# A nanobody against a bacterial dehydratase, residue by residue

The starting design was a 112-residue nanobody with no reliably predicted way of sitting on its target, a beta-hydroxyacyl-ACP dehydratase from an unclassified Spirochaetota bacterium. All structures and binding changes here came from a computer model judging predicted interfaces, and none were measured.

Target sequence: MREINIDIENLIPHRNSMKLLDEIVEIDDNHCITSATVSPDWPLVEDGYASPIILIELAAQTAGVSFGWHEQRKGKKAKAGRGWLVGIKSAEFLKDKIPLQARIVTMVEERRSDEVYAEIAGTAKLGNETIAEMVLQVFRPENE

Starting nanobody: EVQLVESGGGLVQAGGSLRLSCVASGIDLDNDPLAWYRQPPGNERDWVATIFDERTFYADSVKGRFTVSRDNAKNTLYLQMNSLEPEDTATYYCWDLDELIWGQGTLVTVSS

In silico complex, binder last:
Amino acid sequence: MREINIDIENLIPHRNSMKLLDEIVEIDDNHCITSATVSPDWPLVEDGYASPIILIELAAQTAGVSFGWHEQRKGKKAKAGRGWLVGIKSAEFLKDKIPLQARIVTMVEERRSDEVYAEIAGTAKLGNETIAEMVLQVFRPENE
Amino acid sequence: EVQLVESGGGLVQAGGSLRLSCVASGIDLDNDPLAWYRQPPGNERDWVATIFDERTFYADSVKGRFTVSRDNAKNTLYLQMNSLEPEDTATYYCWDLDELIWGQGTLVTVSS
């Protein structure tokens, strides 16, 4: 939902300069889209540019939002440490540097999962240009 | 100048169909993430559908009844709406998620 009234901090543990996401643009059971504007306060920013490696963190935080939202719909409150990035199956960066004030739209979609493991496909765009595509591997601990 | 113009709205009886169009000028919609939103009278805008590359996503309330598509040659986003219900009554807007621009909206009224 474009005008989603969901506090990102209720869904993921990231705070302050480590919370990179500005807005949840859309979310449902199968996908999540967020936006984030590159800030000088971000990690991996130097000389007016962010390293494209930050796009992995954007996708990871977007996946975290998706997991937290899904858990809340099951009647559970999201708590810190509900999912762990355990690997990067693939990552392709199509842009070498990301300028300050660039607005990055990140989409994640769950491709395969079981009770404790998921593969998350991530795509980042700057304008109509895809600047990264990735597949992240996430471990989701069971209730017990 | 960049503009999005919606059309195709109107009055329709429940169970009917409409096709909405959103035509862009001043920008190329090719590969942009695009969405449809709707605003029921007196309410906030609600997400309806999104097209992201070749992937499409829908709000639960419209799944199976609405189809979003685009025609890059015509610089146009479409929303095919079937099995319309009175709850679908709203002003429908197209939204370019990258350019952060809205159209002016097209009113859809679904009567009993």

Residues are numbered sequentially along each chain, without an antibody numbering scheme. Every mutation was made in the binder, starting from the best design so far, called the parent sequence.

## CDR2 and the target's strands

I'd call F52Y with F57W a predicted loser against the parent sequence. These mutations added a hydroxyl to one CDR2 ring and enlarged another. Neither version had a trustworthy pose, so contacts could not explain the loss.

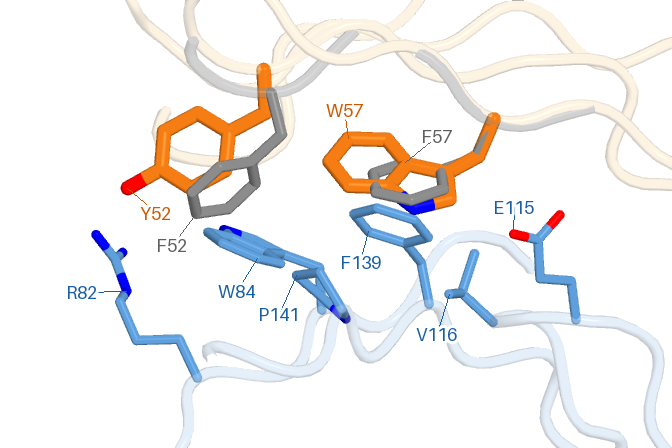
F52Y and F57W near target R82, W84 and F139, with the old binder laid onto the new pose; old side chains are gray, new ones orange and target residues blue. In every panel, a dashed line is a polar contact in that particular model; the text goes by what most predictions agree on, which may be fewer bonds.

After F52W alone, the binder showed a predicted gain in affinity. A definite pose emerged, with the tryptophan lying against target I33, V105, T106, M107, T123 and K125. Its broad indole ring probably suited this largely nonpolar strand surface, where even lysine offers a hydrocarbon stem. F52W was carried forward.

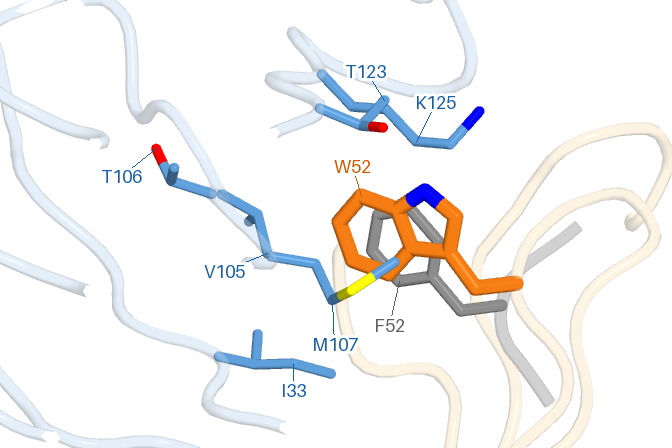
F52W among target I33, V105, T106, M107, T123 and K125.

Relative to the parent sequence, R55S in CDR2 made a much poorer predicted binder. The arginine had rested against target M107, and with serine the pose became uncertain. Serine may have been too short to supply that packing.

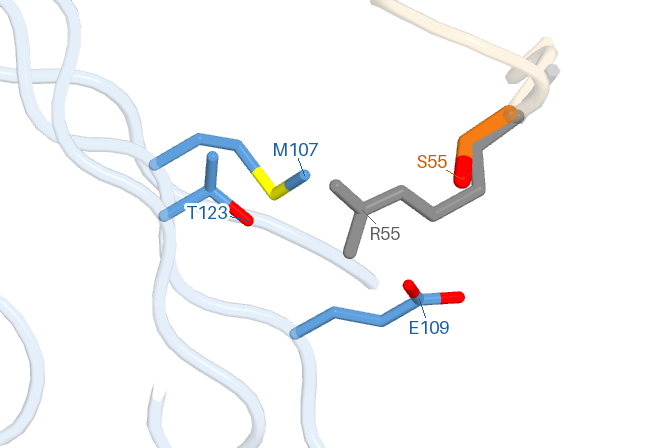
R55S laid onto the earlier pose, near target M107, E109 and T123.

## CDR1 and CDR2 around target K125 and N128

I'd call D30Y in CDR1 about neutral for predicted binding, and it was not kept. Aspartate and tyrosine both hydrogen-bonded to target N128 through their backbone, which may explain why the side chain mattered little.

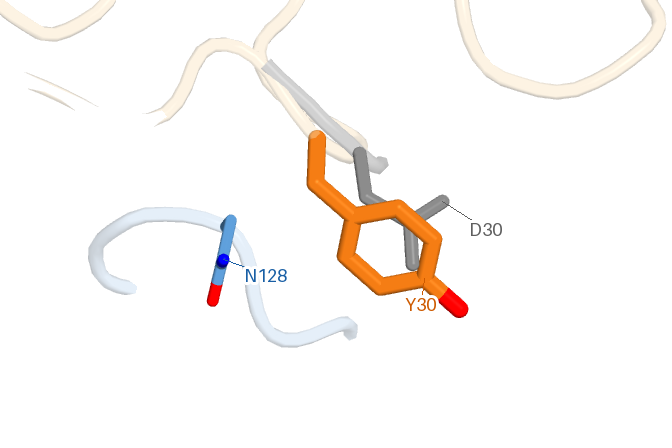
D30Y beside target N128.

After W52V with R55N, predicted affinity stayed about level with the parent sequence, but the binder sat differently. Valine touched target V25 and V105 in place of tryptophan's wider patch. Position 55 left target M107 to lie against V105 and K125 and hydrogen-bond to the backbone of N128. The new arrangement may have compensated for the smaller side chains. The parent sequence kept W52 and R55.

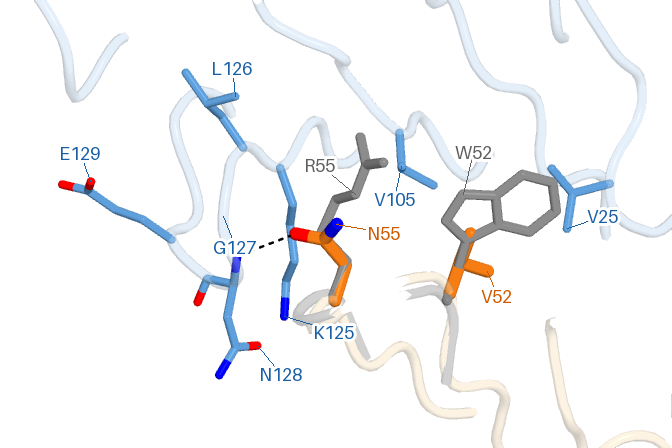
W52V and R55N near target V25, V105, K125 and N128, with the old binder laid onto the new pose.

Compared with the parent sequence, W52H made a far weaker binder in the model. Tryptophan's packing around target I33, V105 and M107 gave way to an unresolved pose. Histidine is smaller and more polar, and probably covered that patch poorly.

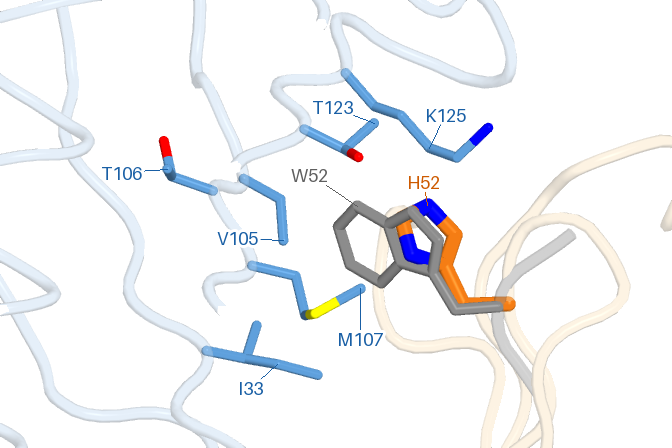
W52H laid onto the earlier pose, near target I33, V105, M107 and K125.

I'd call R55K a loser for predicted binding. Lysine kept the positive charge, yet the pose in which arginine met target M107 was no longer dependable. Charge alone seemed insufficient, and arginine's reach or flat guanidinium group may have mattered in this orientation.

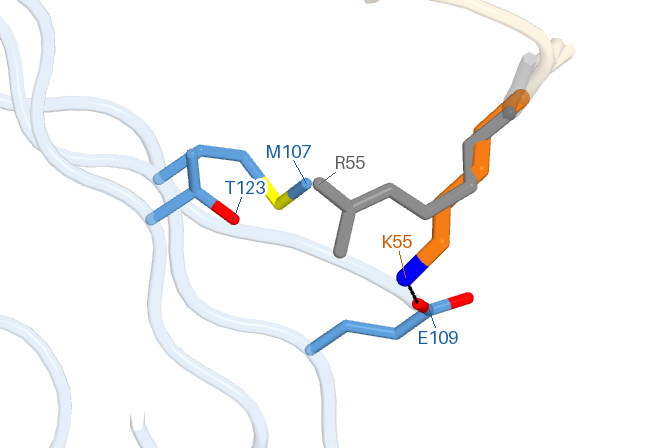
R55K near target M107, E109 and T123.

After N31G in CDR1, computed affinity rose. Glycine gave up asparagine's contact with target N128 while retaining the backbone hydrogen bond to target K125. The contacts alone did not explain the gain, though glycine may have let the loop adopt a less strained shape. N31G joined the parent sequence.

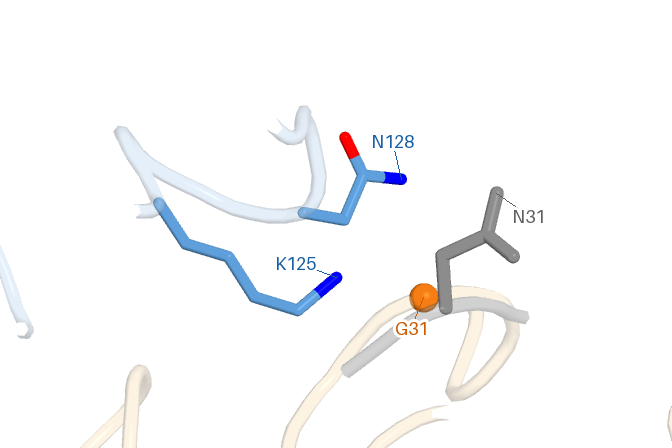
N31G beside target K125 and N128.

## CDR3 and the other binding loops

Relative to the parent sequence, D98L in CDR3 made a better predicted binder. Leucine preserved the backbone hydrogen bond to target R103 and the contact with G127, and also reached V105 and N128. A nonpolar side chain was probably easier to bury there than a carboxylate.

Elsewhere, binder Y37 gained a hydrogen bond to target E26, and binder R45 met target M1. Binder W52 lost touch with target T106, and binder L97 lost its backbone hydrogen bond to target R103. D98L was carried forward.

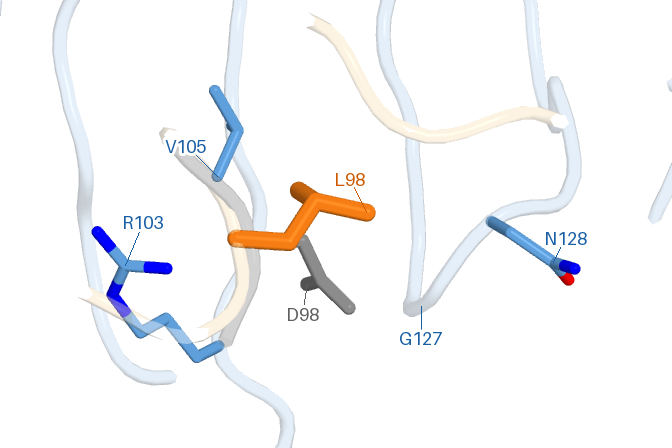
D98L among target R103, V105, G127 and N128.

I'd call G31R with L98D a heavy loser in the prediction. Binder G31 had bonded to target K125 and binder L98 had packed near target V105, but now no clear pose formed. The pair replaced two residues that had each helped, so both mutations may have contributed.

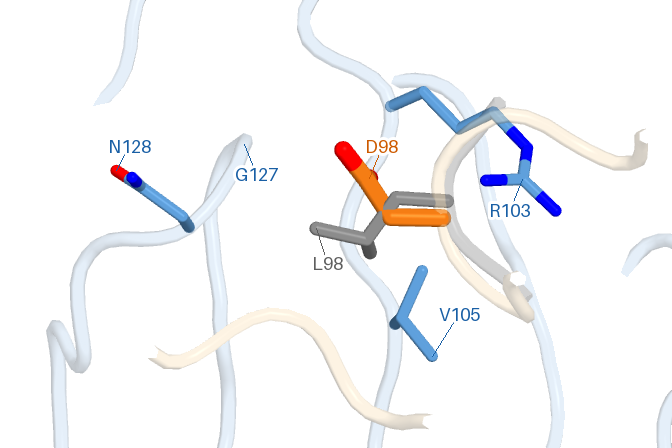
L98D near target R103, V105, G127 and N128.

After L97P in CDR3, modelled affinity fell sharply. Leucine had nestled against target V25 and I33, whereas the proline design could not be placed reliably. Proline restricts the backbone and removes its amide hydrogen, which may have distorted the loop.

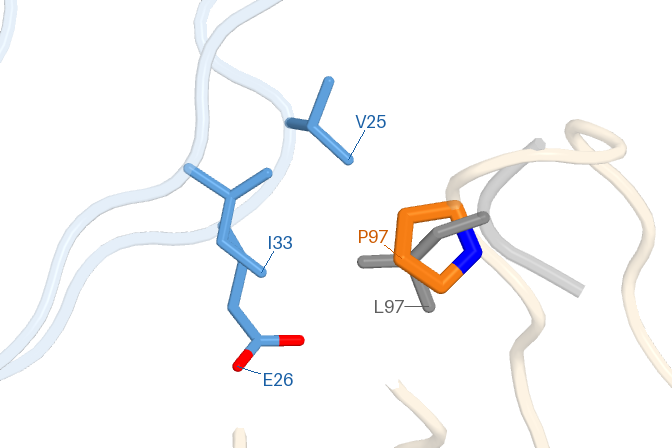
L97P near target V25, E26 and I33.

Against the parent sequence, G31S made a much poorer predicted binder. Serine only grazed target K125 and N128, and the backbone hydrogen bond to K125 disappeared. Neighboring binder D30 also lost its backbone bond to target N128. Even this small side chain apparently changed how CDR1 sat.

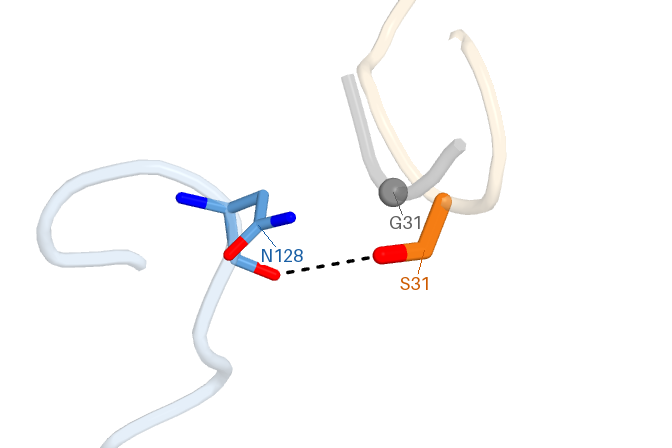
G31S beside target N128.

I'd call W52Y with L97Y a predicted loser by a wide margin. Both original residues had touched target I33 and nearby nonpolar side chains, and the double tyrosine design had no settled pose. Altered shapes or hydroxyls that were hard to bury could have been responsible, but neither mutation was tested alone.

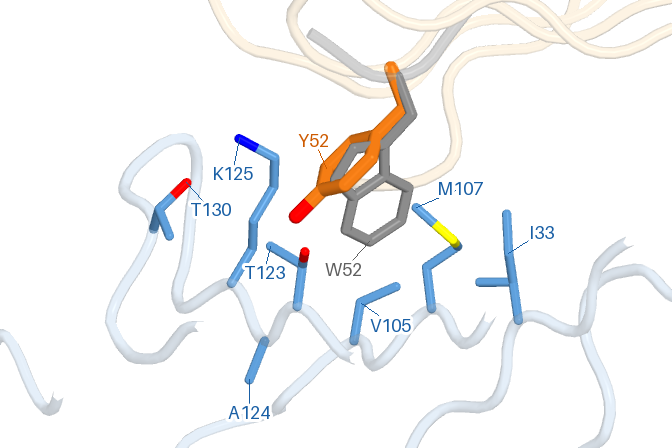
W52Y laid onto the earlier pose, near target I33, V105, M107 and K125.

After G31Q with L100K, the binder showed a large predicted loss in affinity. Glutamine leaned on target N128 but lacked glycine's backbone bond to K125. In CDR3, leucine had only brushed target R103, while lysine formed a salt bridge with target E23 and brought its positive charge close to R103's. Binder R55 also picked up packing with target M107 and a hydrogen bond to T123. The missing backbone bond, the repulsion or both may have outweighed these additions.

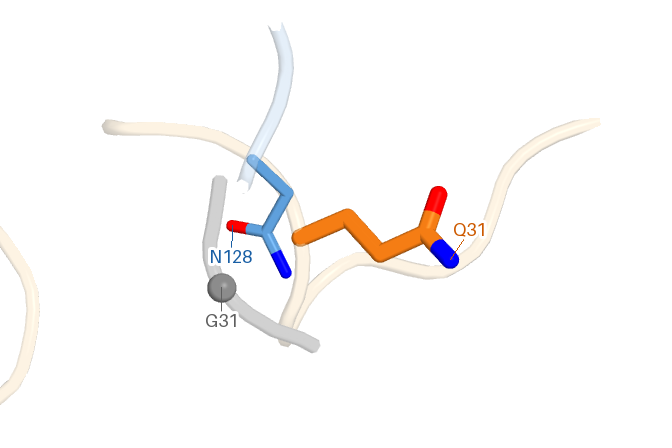
G31Q beside target N128.

## Around target E26, H31 and I33

Relative to the parent sequence, A35K at the end of CDR1 made a far poorer predicted binder. Alanine had scarcely reached target E26. Lysine formed a salt bridge with it, but binder Y37 lost its hydrogen bond to the same glutamate. The new charge pair may not have repaid that loss and the cost of stripping water from lysine.

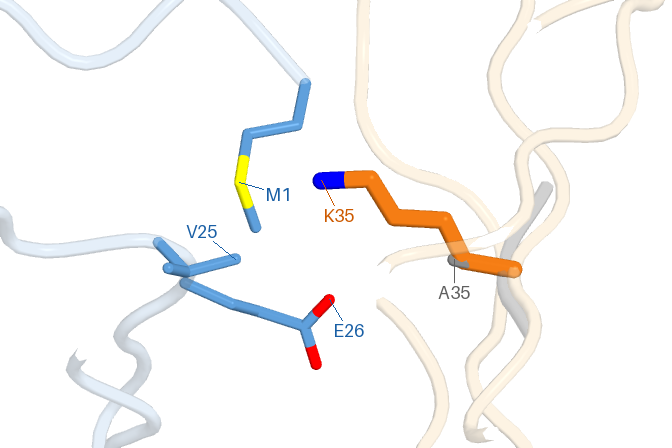
A35K near target M1, V25 and E26.

I'd call F57M with L97I a predicted winner, and both were kept. Methionine in CDR2 retained phenylalanine's contacts with target H31, M107 and E109, while isoleucine in CDR3 stayed on target I33 and let go of V25. Binder D53 gained a hydrogen bond to target T130, and packing against target E26 passed from binder T50 to Y37. The new side-chain shapes may have let the interface settle more comfortably, though neither mutation could be credited separately.

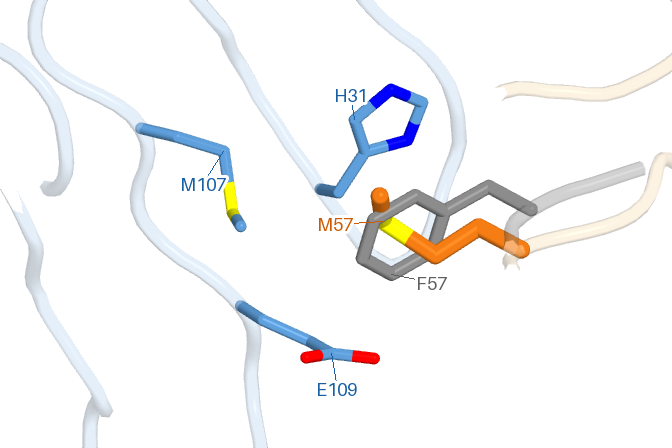
F57M against target H31, M107 and E109.

## The interface as a whole

The best design carried N31G, F52W, F57M, L97I and D98L. It had a confidently modelled interface and was predicted to bind far better than the start.

Final nanobody: EVQLVESGGGLVQAGGSLRLSCVASGIDLDGDPLAWYRQPPGNERDWVATIWDERTMYADSVKGRFTVSRDNAKNTLYLQMNSLEPEDTATYYCWDILELIWGQGTLVTVSS

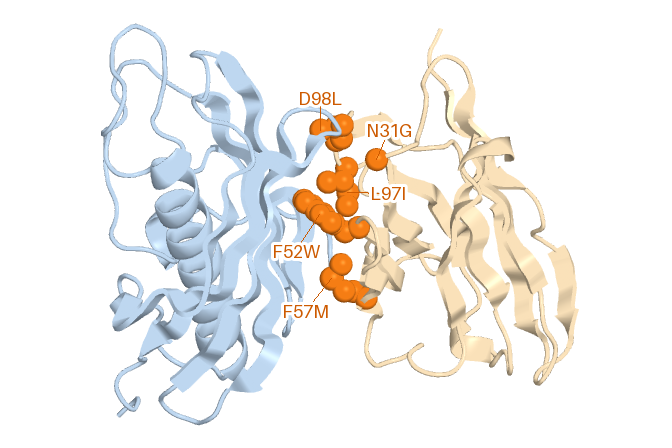
The final complex, with the target pale blue, the binder pale orange and side chains that differ from the start as orange spheres.

The predictions favored broad nonpolar cover of the target's strands, centered on binder W52 over target I33, V105, M107, T123 and K125. In this pose they preferred arginine at binder position 55, which ended up against target M107 and salt-bridged to E109, despite the nearby positive charge of target R111. They also favored leucine at binder position 98 beside target G127 and N128, and binder M57 and I97 as a pair.

Polar contacts completed the interface. Glycine did best at binder position 31, bonding through its backbone to target K125, while position 30 reached target N128 as either aspartate or tyrosine. Binder D53 paired with target K125 and hydrogen-bonded to T130, and binder Y37, W47 and T50 hydrogen-bonded to target E26.

In the binder, the predictions disfavored histidine at 52, serine or lysine at 55, proline at 97 and replacing glycine at 31. Designs with lysine at 35, or at 100 alongside G31Q, fared badly despite new salt bridges. Overall, the model favored well-fitting nonpolar side chains that left the hydrogen bonds from CDR1 and around target E26 intact.